User: The target is interleukin-2.

Target sequence: MYKVQLLSCIALTLALLTSSAPTSSSTKETQEQLDQLLLDLQVLLKGVNDYKNSKLSRMLTFKFYMPKKVTELKHLQCLEEELKPLEEVLNLAQGKNSHGGNTRESISNINVTVLKLKGSETFMCEYDETVTIVEFLNRWITFCQSIISASSS

Starting minibinder sequence: GLSEEQKEAIEERYARKRAELQDRFLEAKLAAQGDKEREEELYREVLREWSRLEAQIEAELAQ

In silico complex, binder last:
């Protein structure tokens, strides 16, 4: 019933899509959002790595939750849940004199982008381990790179 | 002021205090089982205590 008509539509659409458009529009927006998320995470990591003072060193021992499984966009719910602690730790490490804006703007951008990417599906995070802020950022950067690579094939 | 050995002893003592705080928090977060409001309260509490430890160690190091 639906399968026969769907197969015909898919086959015709695929023939037309070798040149365009519906999947590339949706896929392109998701790709752009993933690229933005990756960039913002990298900016945070660079900022953390560039600060070498005793206050930042002690803050780097704070641990963040990582879920068991980070393979799909809905798992970004688990990143969203750690954004408030991440912001607070970075604020404590940088003090009131840090007005670079990059950290605050990057976290704000990450929050908006994660909400768009994770969708509206309810997902309960299963946290299994804790990691330092550097490992936390590296793991979510690796996640973004993995999804981008799989999507662009 | 403080010798390097005295500074190292202070840093080590507070590193233990931070580790103990983080361990308590991890146990409480797992017990909350995804109750988002409880988890947010736990984060606020642990970061408040962490900030207090930071103020204390800075005061000791500023002798």

Advisor: All structures and binding effects here are model predictions, so experiments might show something different.

User: The first step is Q22E, in the binder's first helix. Q22 rests against target F62 and K63 and hydrogen bonds to the K63 backbone. What happens?

Advisor: The substitution is predicted to be harmful, and the start remains the running best. The model cannot place this variant reliably. One possible reason is that glutamate lacks the amide with which glutamine can donate a hydrogen bond to a backbone carbonyl.

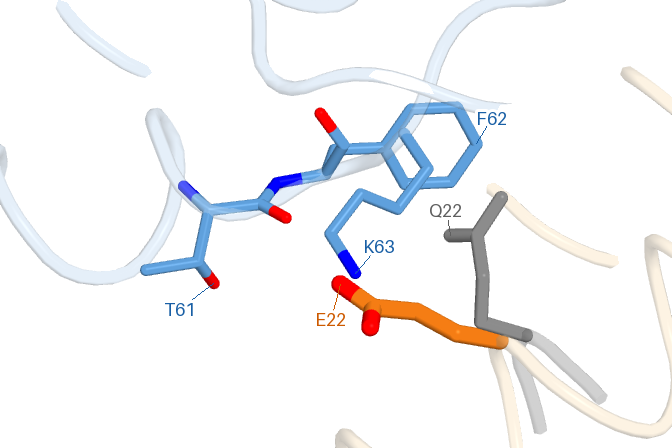
Binder Q22E, with the old side chain in gray, the new one in orange, and target T61, F62 and K63 in blue. These views use one predicted model apiece and draw its polar contacts as dashes; only those that persist from model to model count as bonds in the text.

User: What about Q22V, replacing the same glutamine beside target F62 and K63?

Advisor: This variant is also less likely to bind, by the model, and is set aside. Its position on the target is uncertain, but valine is shorter and has no polar group, so it presumably cannot replace the hydrogen bond.

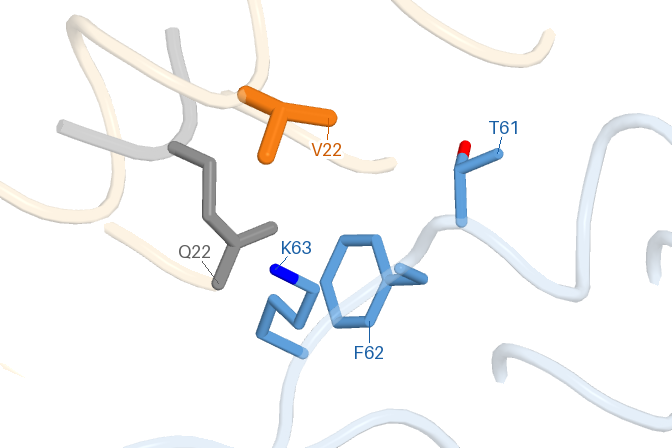
Binder Q22V beside target T61, F62 and K63.

User: Next is E27K/L61M. Binder E27, in the first helix, has no consistent target contact, while L61, in the second, just grazes target R58.

Advisor: The pair is predicted to be helpful and becomes the running best. Neither new residue stays in contact with the target. Elsewhere, binder Q33 gains a hydrogen bond to the target's C125 backbone, and binder Y43 meets target F62. The effect may be indirect, and neither substitution can be credited alone.

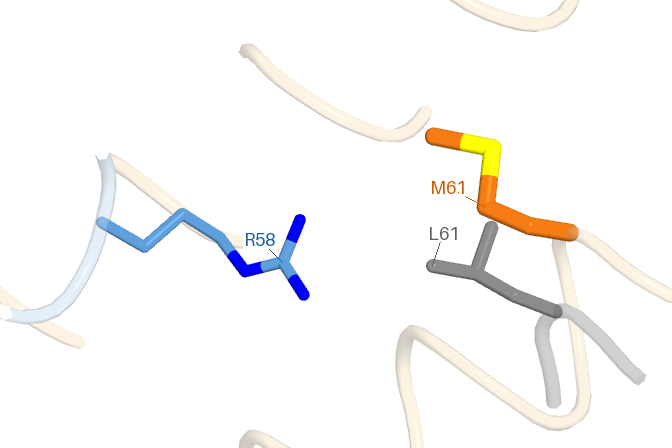
Binder L61M with target R58.

User: How does E40D fare? E40 sits in the binder's second helix and makes no lasting contact with the target.

Advisor: It is predicted to be harmful, so the running best keeps E40. No dependable bound arrangement emerges, and the contacts do not explain why shortening this acid matters.

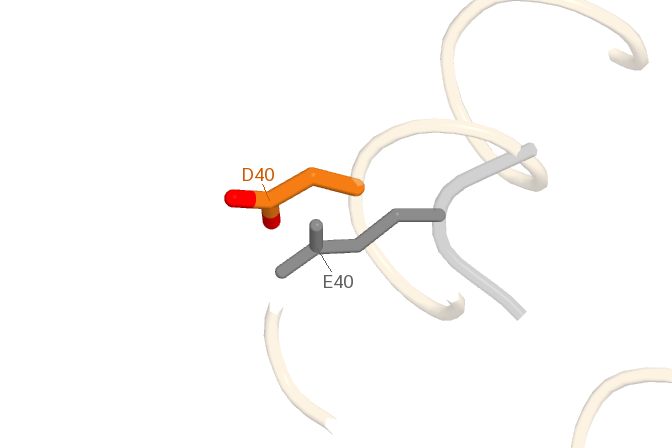
Binder E40D, with no target residue near enough to be drawn.

User: And Q22A? In the running best, Q22 hydrogen bonds to the backbones of target T61 and K63 and lies against F62 and K63.

Advisor: The model makes this variant much less likely to bind, and Q22 stays. The complex is too uncertain to read contacts from. With glutamate, valine and alanine all falling short, the site probably needs both the reach and the amide of glutamine.

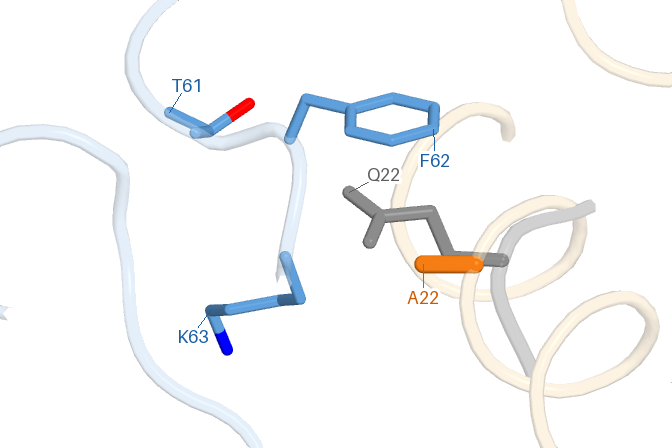
Binder Q22A, overlaid on the earlier design's pose, with target T61, F62 and K63.

User: What does Y43R do? Y43, in the binder's second helix, touches target F62 and P85 and hydrogen bonds to E82.

Advisor: It is predicted to be harmful and is not kept. R43 lies against target E81 and P85, hydrogen bonds to the E81 backbone and forms a salt bridge with E82. Binder R18, K29 and K36 gain contacts with target T61, Y127 and E81, respectively, but K29 loses its own salt bridge to target E82. Arginine may simply take over that partner while covering the nonpolar surface less well.

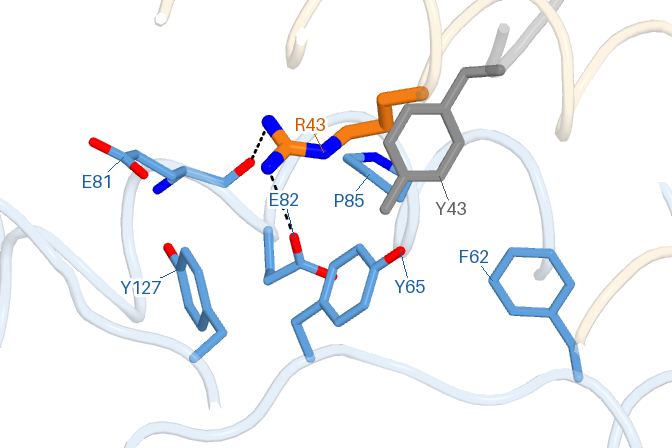
Binder Y43R among target F62, E81, E82 and P85.

User: The next step is E54Y, in the second helix. Binder E54 lies alongside target R58 and forms a salt bridge with it.

Advisor: This is predicted to be very harmful, so E54 stays. The model finds no trustworthy placement for the variant. A bulky, neutral ring cannot pair with arginine's positive charge as a carboxylate does, which is the likely cost.

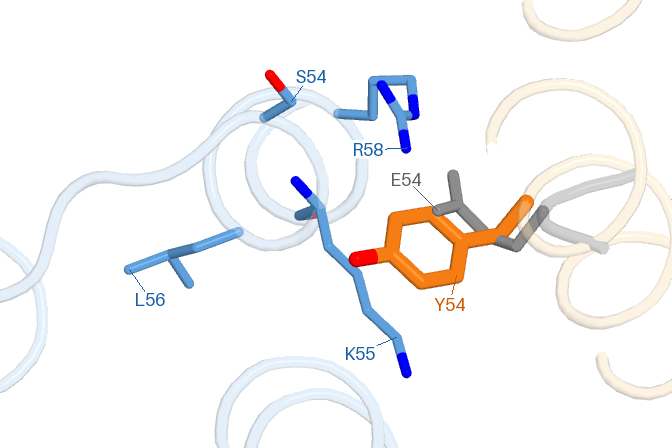
Binder E54Y, overlaid on the earlier design's pose, with target S54, K55, L56 and R58.

User: What about Y43L, replacing the tyrosine that touches target F62, P85 and E82?

Advisor: By the model, this variant is much more likely to bind, and it becomes the running best. L43 nestles against K84, P85 and E88 on a target helix, while binder Q22 stops packing against target K63. Leucine probably fits the proline ring and the carbon stretches of its charged neighbors well enough to outweigh the lost hydrogen bond to target E82.

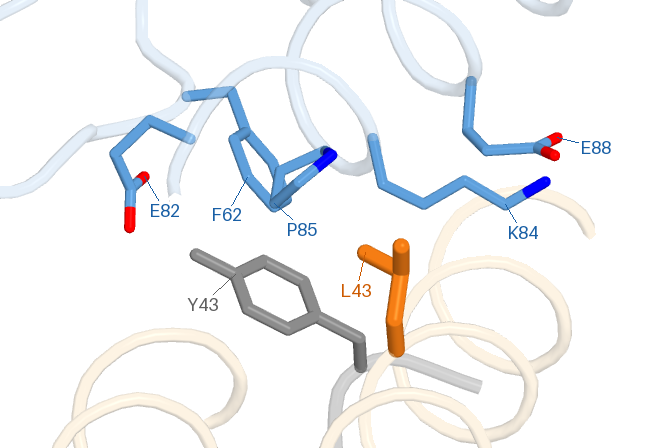
Binder Y43L with target F62, E82, K84, P85 and E88.

User: With L43 now against target K84, P85 and E88, what follows from L43W?

Advisor: It is predicted to be strongly harmful, and leucine is retained. Tryptophan touches the same target residues, but binder Q22 loses its hydrogen bond to the target's T61 backbone and leans on K63 again. The large ring may shift how the binder sits, disturbing contacts on its other helix.

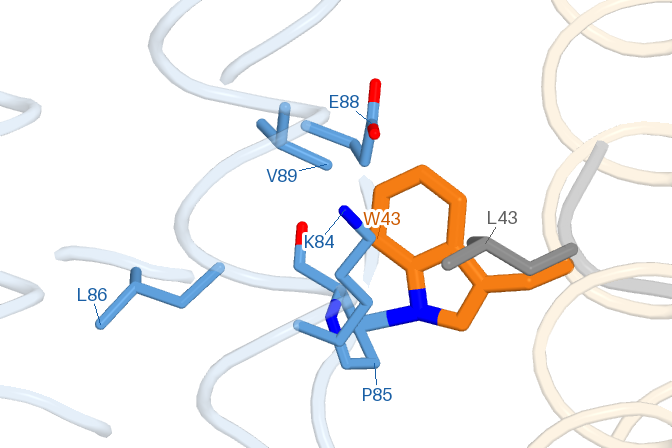
Binder L43W beside target K84, P85, E88 and V89.

User: Next is L26V, in the first helix. Binder L26 packs against target Y65 and T130 and makes a backbone hydrogen bond with Y65.

Advisor: The variant is far less likely to bind, by the model, and is dropped. V26 keeps the hydrogen bond and packing with target Y65 but no longer reaches T130. Binder Q22 also loses its bond to target T61, and binder L43 loses touch with target E88. Valine seems too short to fill this spot.

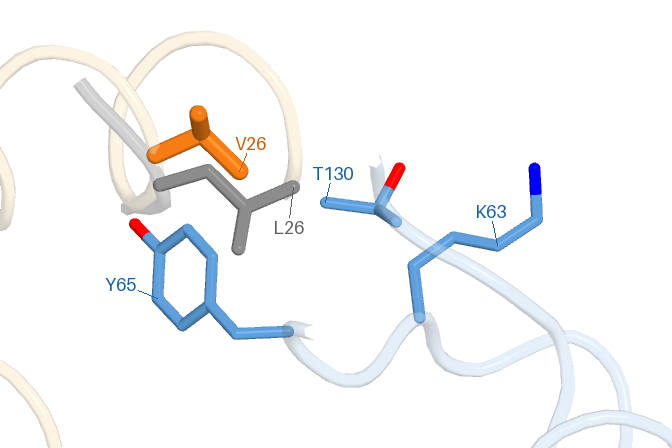
Binder L26V with target K63, Y65 and T130.

User: How about Q33F/L43F? Q33, in the binder's loop, hydrogen bonds to the target's C125 backbone, and binder L43 touches target K84, P85 and E88.

Advisor: Together they are predicted to be very harmful, and neither is carried forward. F33 rests on target M124 without the hydrogen bond, while F43 contacts target F62, P85, E88 and V89. The lost bond, the added bulk at binder position 43, or both could be responsible.

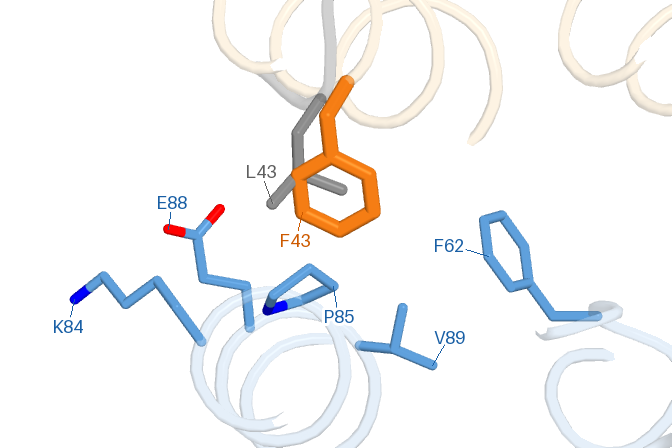
Binder L43F among target F62, K84, P85, E88 and V89.

User: What does F25Y do? In the running best, this first-helix phenylalanine sits against target F62.

Advisor: It is predicted to be helpful and joins the running best. Y25 still sits against target F62, and no new hydrogen bond appears, so the contacts do not account for the gain. The hydroxyl might suit a partly exposed position while the ring preserves the packing.

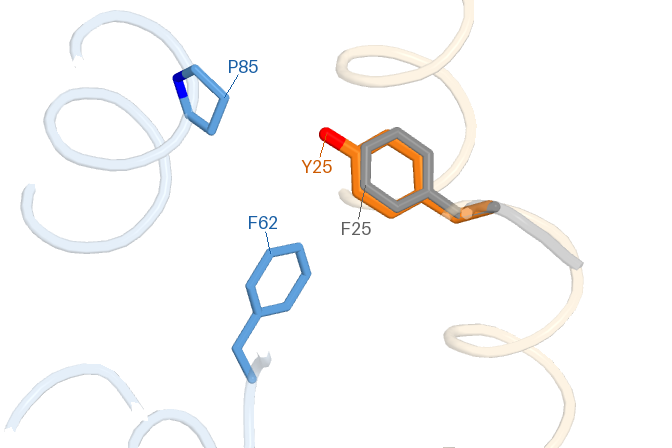
Binder F25Y near target F62 and P85.

User: And L43I, exchanging the leucine against target K84, P85 and E88 for its isomer?

Advisor: This is predicted to be harmless, with about the same result, so the running best keeps leucine. I43 holds on to target P85 and E88 and trades K84 for F62, while binder L47 picks up target V89. The series suggests that a medium-sized aliphatic side chain suits this position better than a ring or a charge.

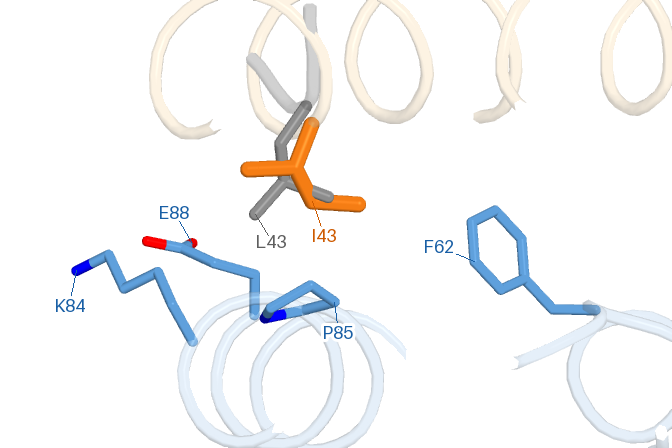
Binder L43I with target F62, K84, P85 and E88.

User: What happens with L26F, at the leucine that touches target Y65 and T130?

Advisor: The model rates it less likely to bind, so L26 stays. F26 preserves those contacts and adds target K63, and binder Q33 bonds to the target's C125 backbone. However, binder Q22 gives up its bond to target T61 and packs against K63. The ring may crowd the neighboring glutamine, offsetting the added contacts.

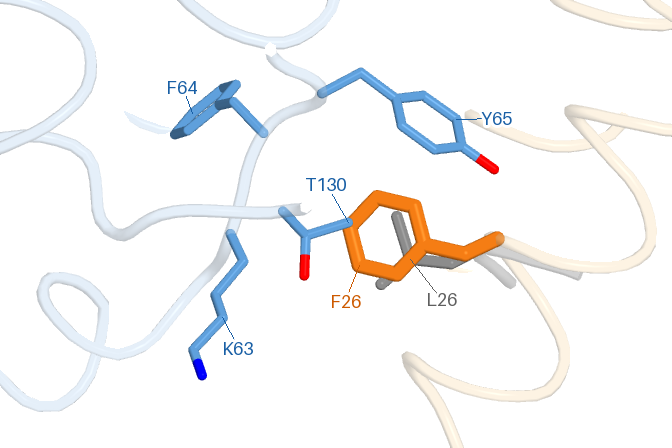
Binder L26F beside target K63, F64, Y65 and T130.

User: The next step is R18Q. R18, in the binder's first helix, lies against target R58, bringing positive charges close together.

Advisor: The substitution is predicted to be harmful and is left out. Q18 only brushes target R58, and binder Q22 gains packing against target K63. Arginine's long side chain may contribute more through packing than it costs in repulsion, perhaps because binder E54 helps balance the charge on target R58.

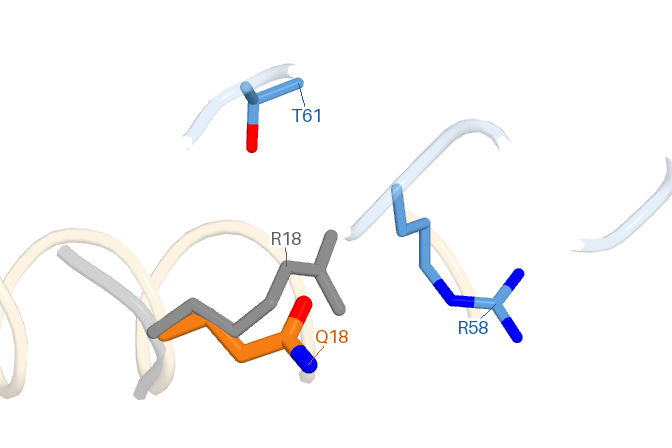
Binder R18Q with target R58 and T61.

User: What about L26H, again replacing the leucine against target Y65 and T130?

Advisor: This variant is much less likely to bind, by the model, and the running best is unchanged. H26 makes the same contacts as phenylalanine, with target K63, Y65 and T130, and binder Q22 again loses its bond to target T61. Histidine probably combines an awkward ring shape with polarity at a site that prefers a nonpolar group.

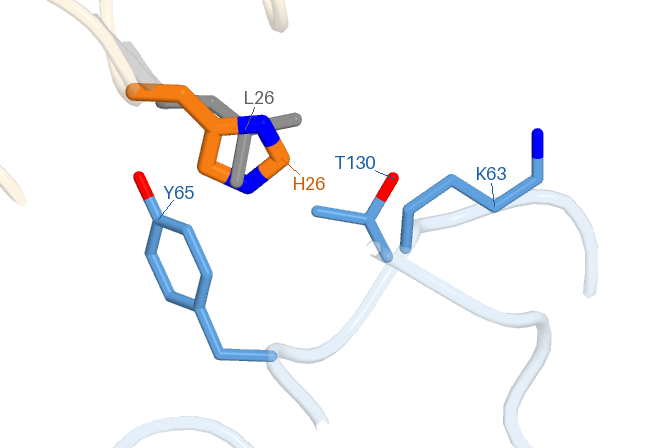
Binder L26H with target K63, Y65 and T130.

User: How does E40D fare on the present running best? Binder E40 still has no lasting target contact.

Advisor: Here it is predicted to be helpful, and it is kept. D40 only skims target K84. Elsewhere, binder L30 and Q33 come to rest on target Y127, and Q33 hydrogen bonds to the target's C125 backbone. The shorter acid may let the region around the binder's loop settle closer. The same substitution is predicted to be harmful before Y43L and F25Y are present, so its effect appears to depend on the surrounding sequence.

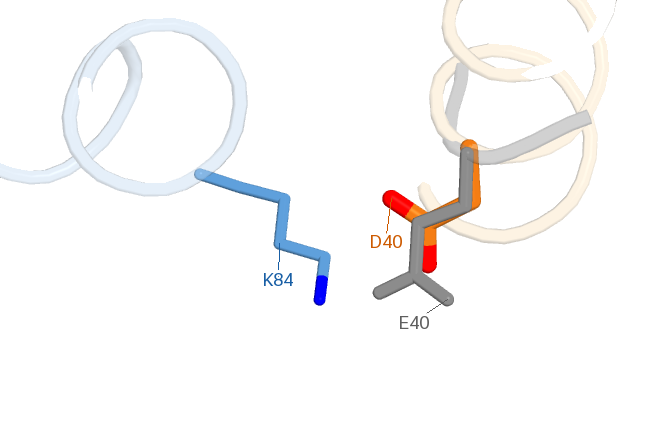
Binder E40D near target K84.

User: Which design is best overall?

Advisor: It carries F25Y/E27K/E40D/Y43L/L61M. By the model, it is much more likely to bind than the start, and its interface is confidently predicted.

Final sequence: GLSEEQKEAIEERYARKRAELQDRYLKAKLAAQGDKEREDELLREVLREWSRLEAQIEAEMAQ

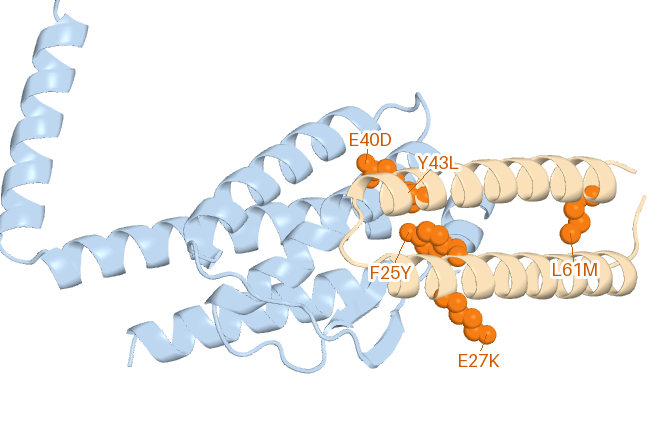
The whole final complex, with the target in pale blue, the binder in pale orange, and side chains that differ from the start as orange spheres.

User: What does this target want from a binder?

Advisor: The predictions favor closely fitted nonpolar packing supported by specific polar contacts. Binder Y25, V46, L47 and W50 gather around target F62, although of these only position 25 is varied. Binder position 43 favors leucine or isoleucine against target P85 and E88. Binder position 26 favors leucine against target Y65 and T130.

Among the polar contacts, the predictions favor glutamine at binder position 22, bonded to the target's T61 and K63 backbones, and glutamate at binder position 54, paired with target R58, with binder R18 alongside. In the final model, binder K29 also pairs with target E82, and binder Q33 bonds to the target's C125 backbone.

The predictions argue against removing the amide of binder Q22, exchanging E54 for a neutral ring, or shortening R18 just to relieve a like charge. They also disfavor aromatics or arginine at binder position 43, and valine or rings at 26. Extra contacts do not by themselves improve predicted binding, especially when binder Q22 loses its bond to target T61, and a peripheral substitution such as E40D needs judging in the sequence that will carry it.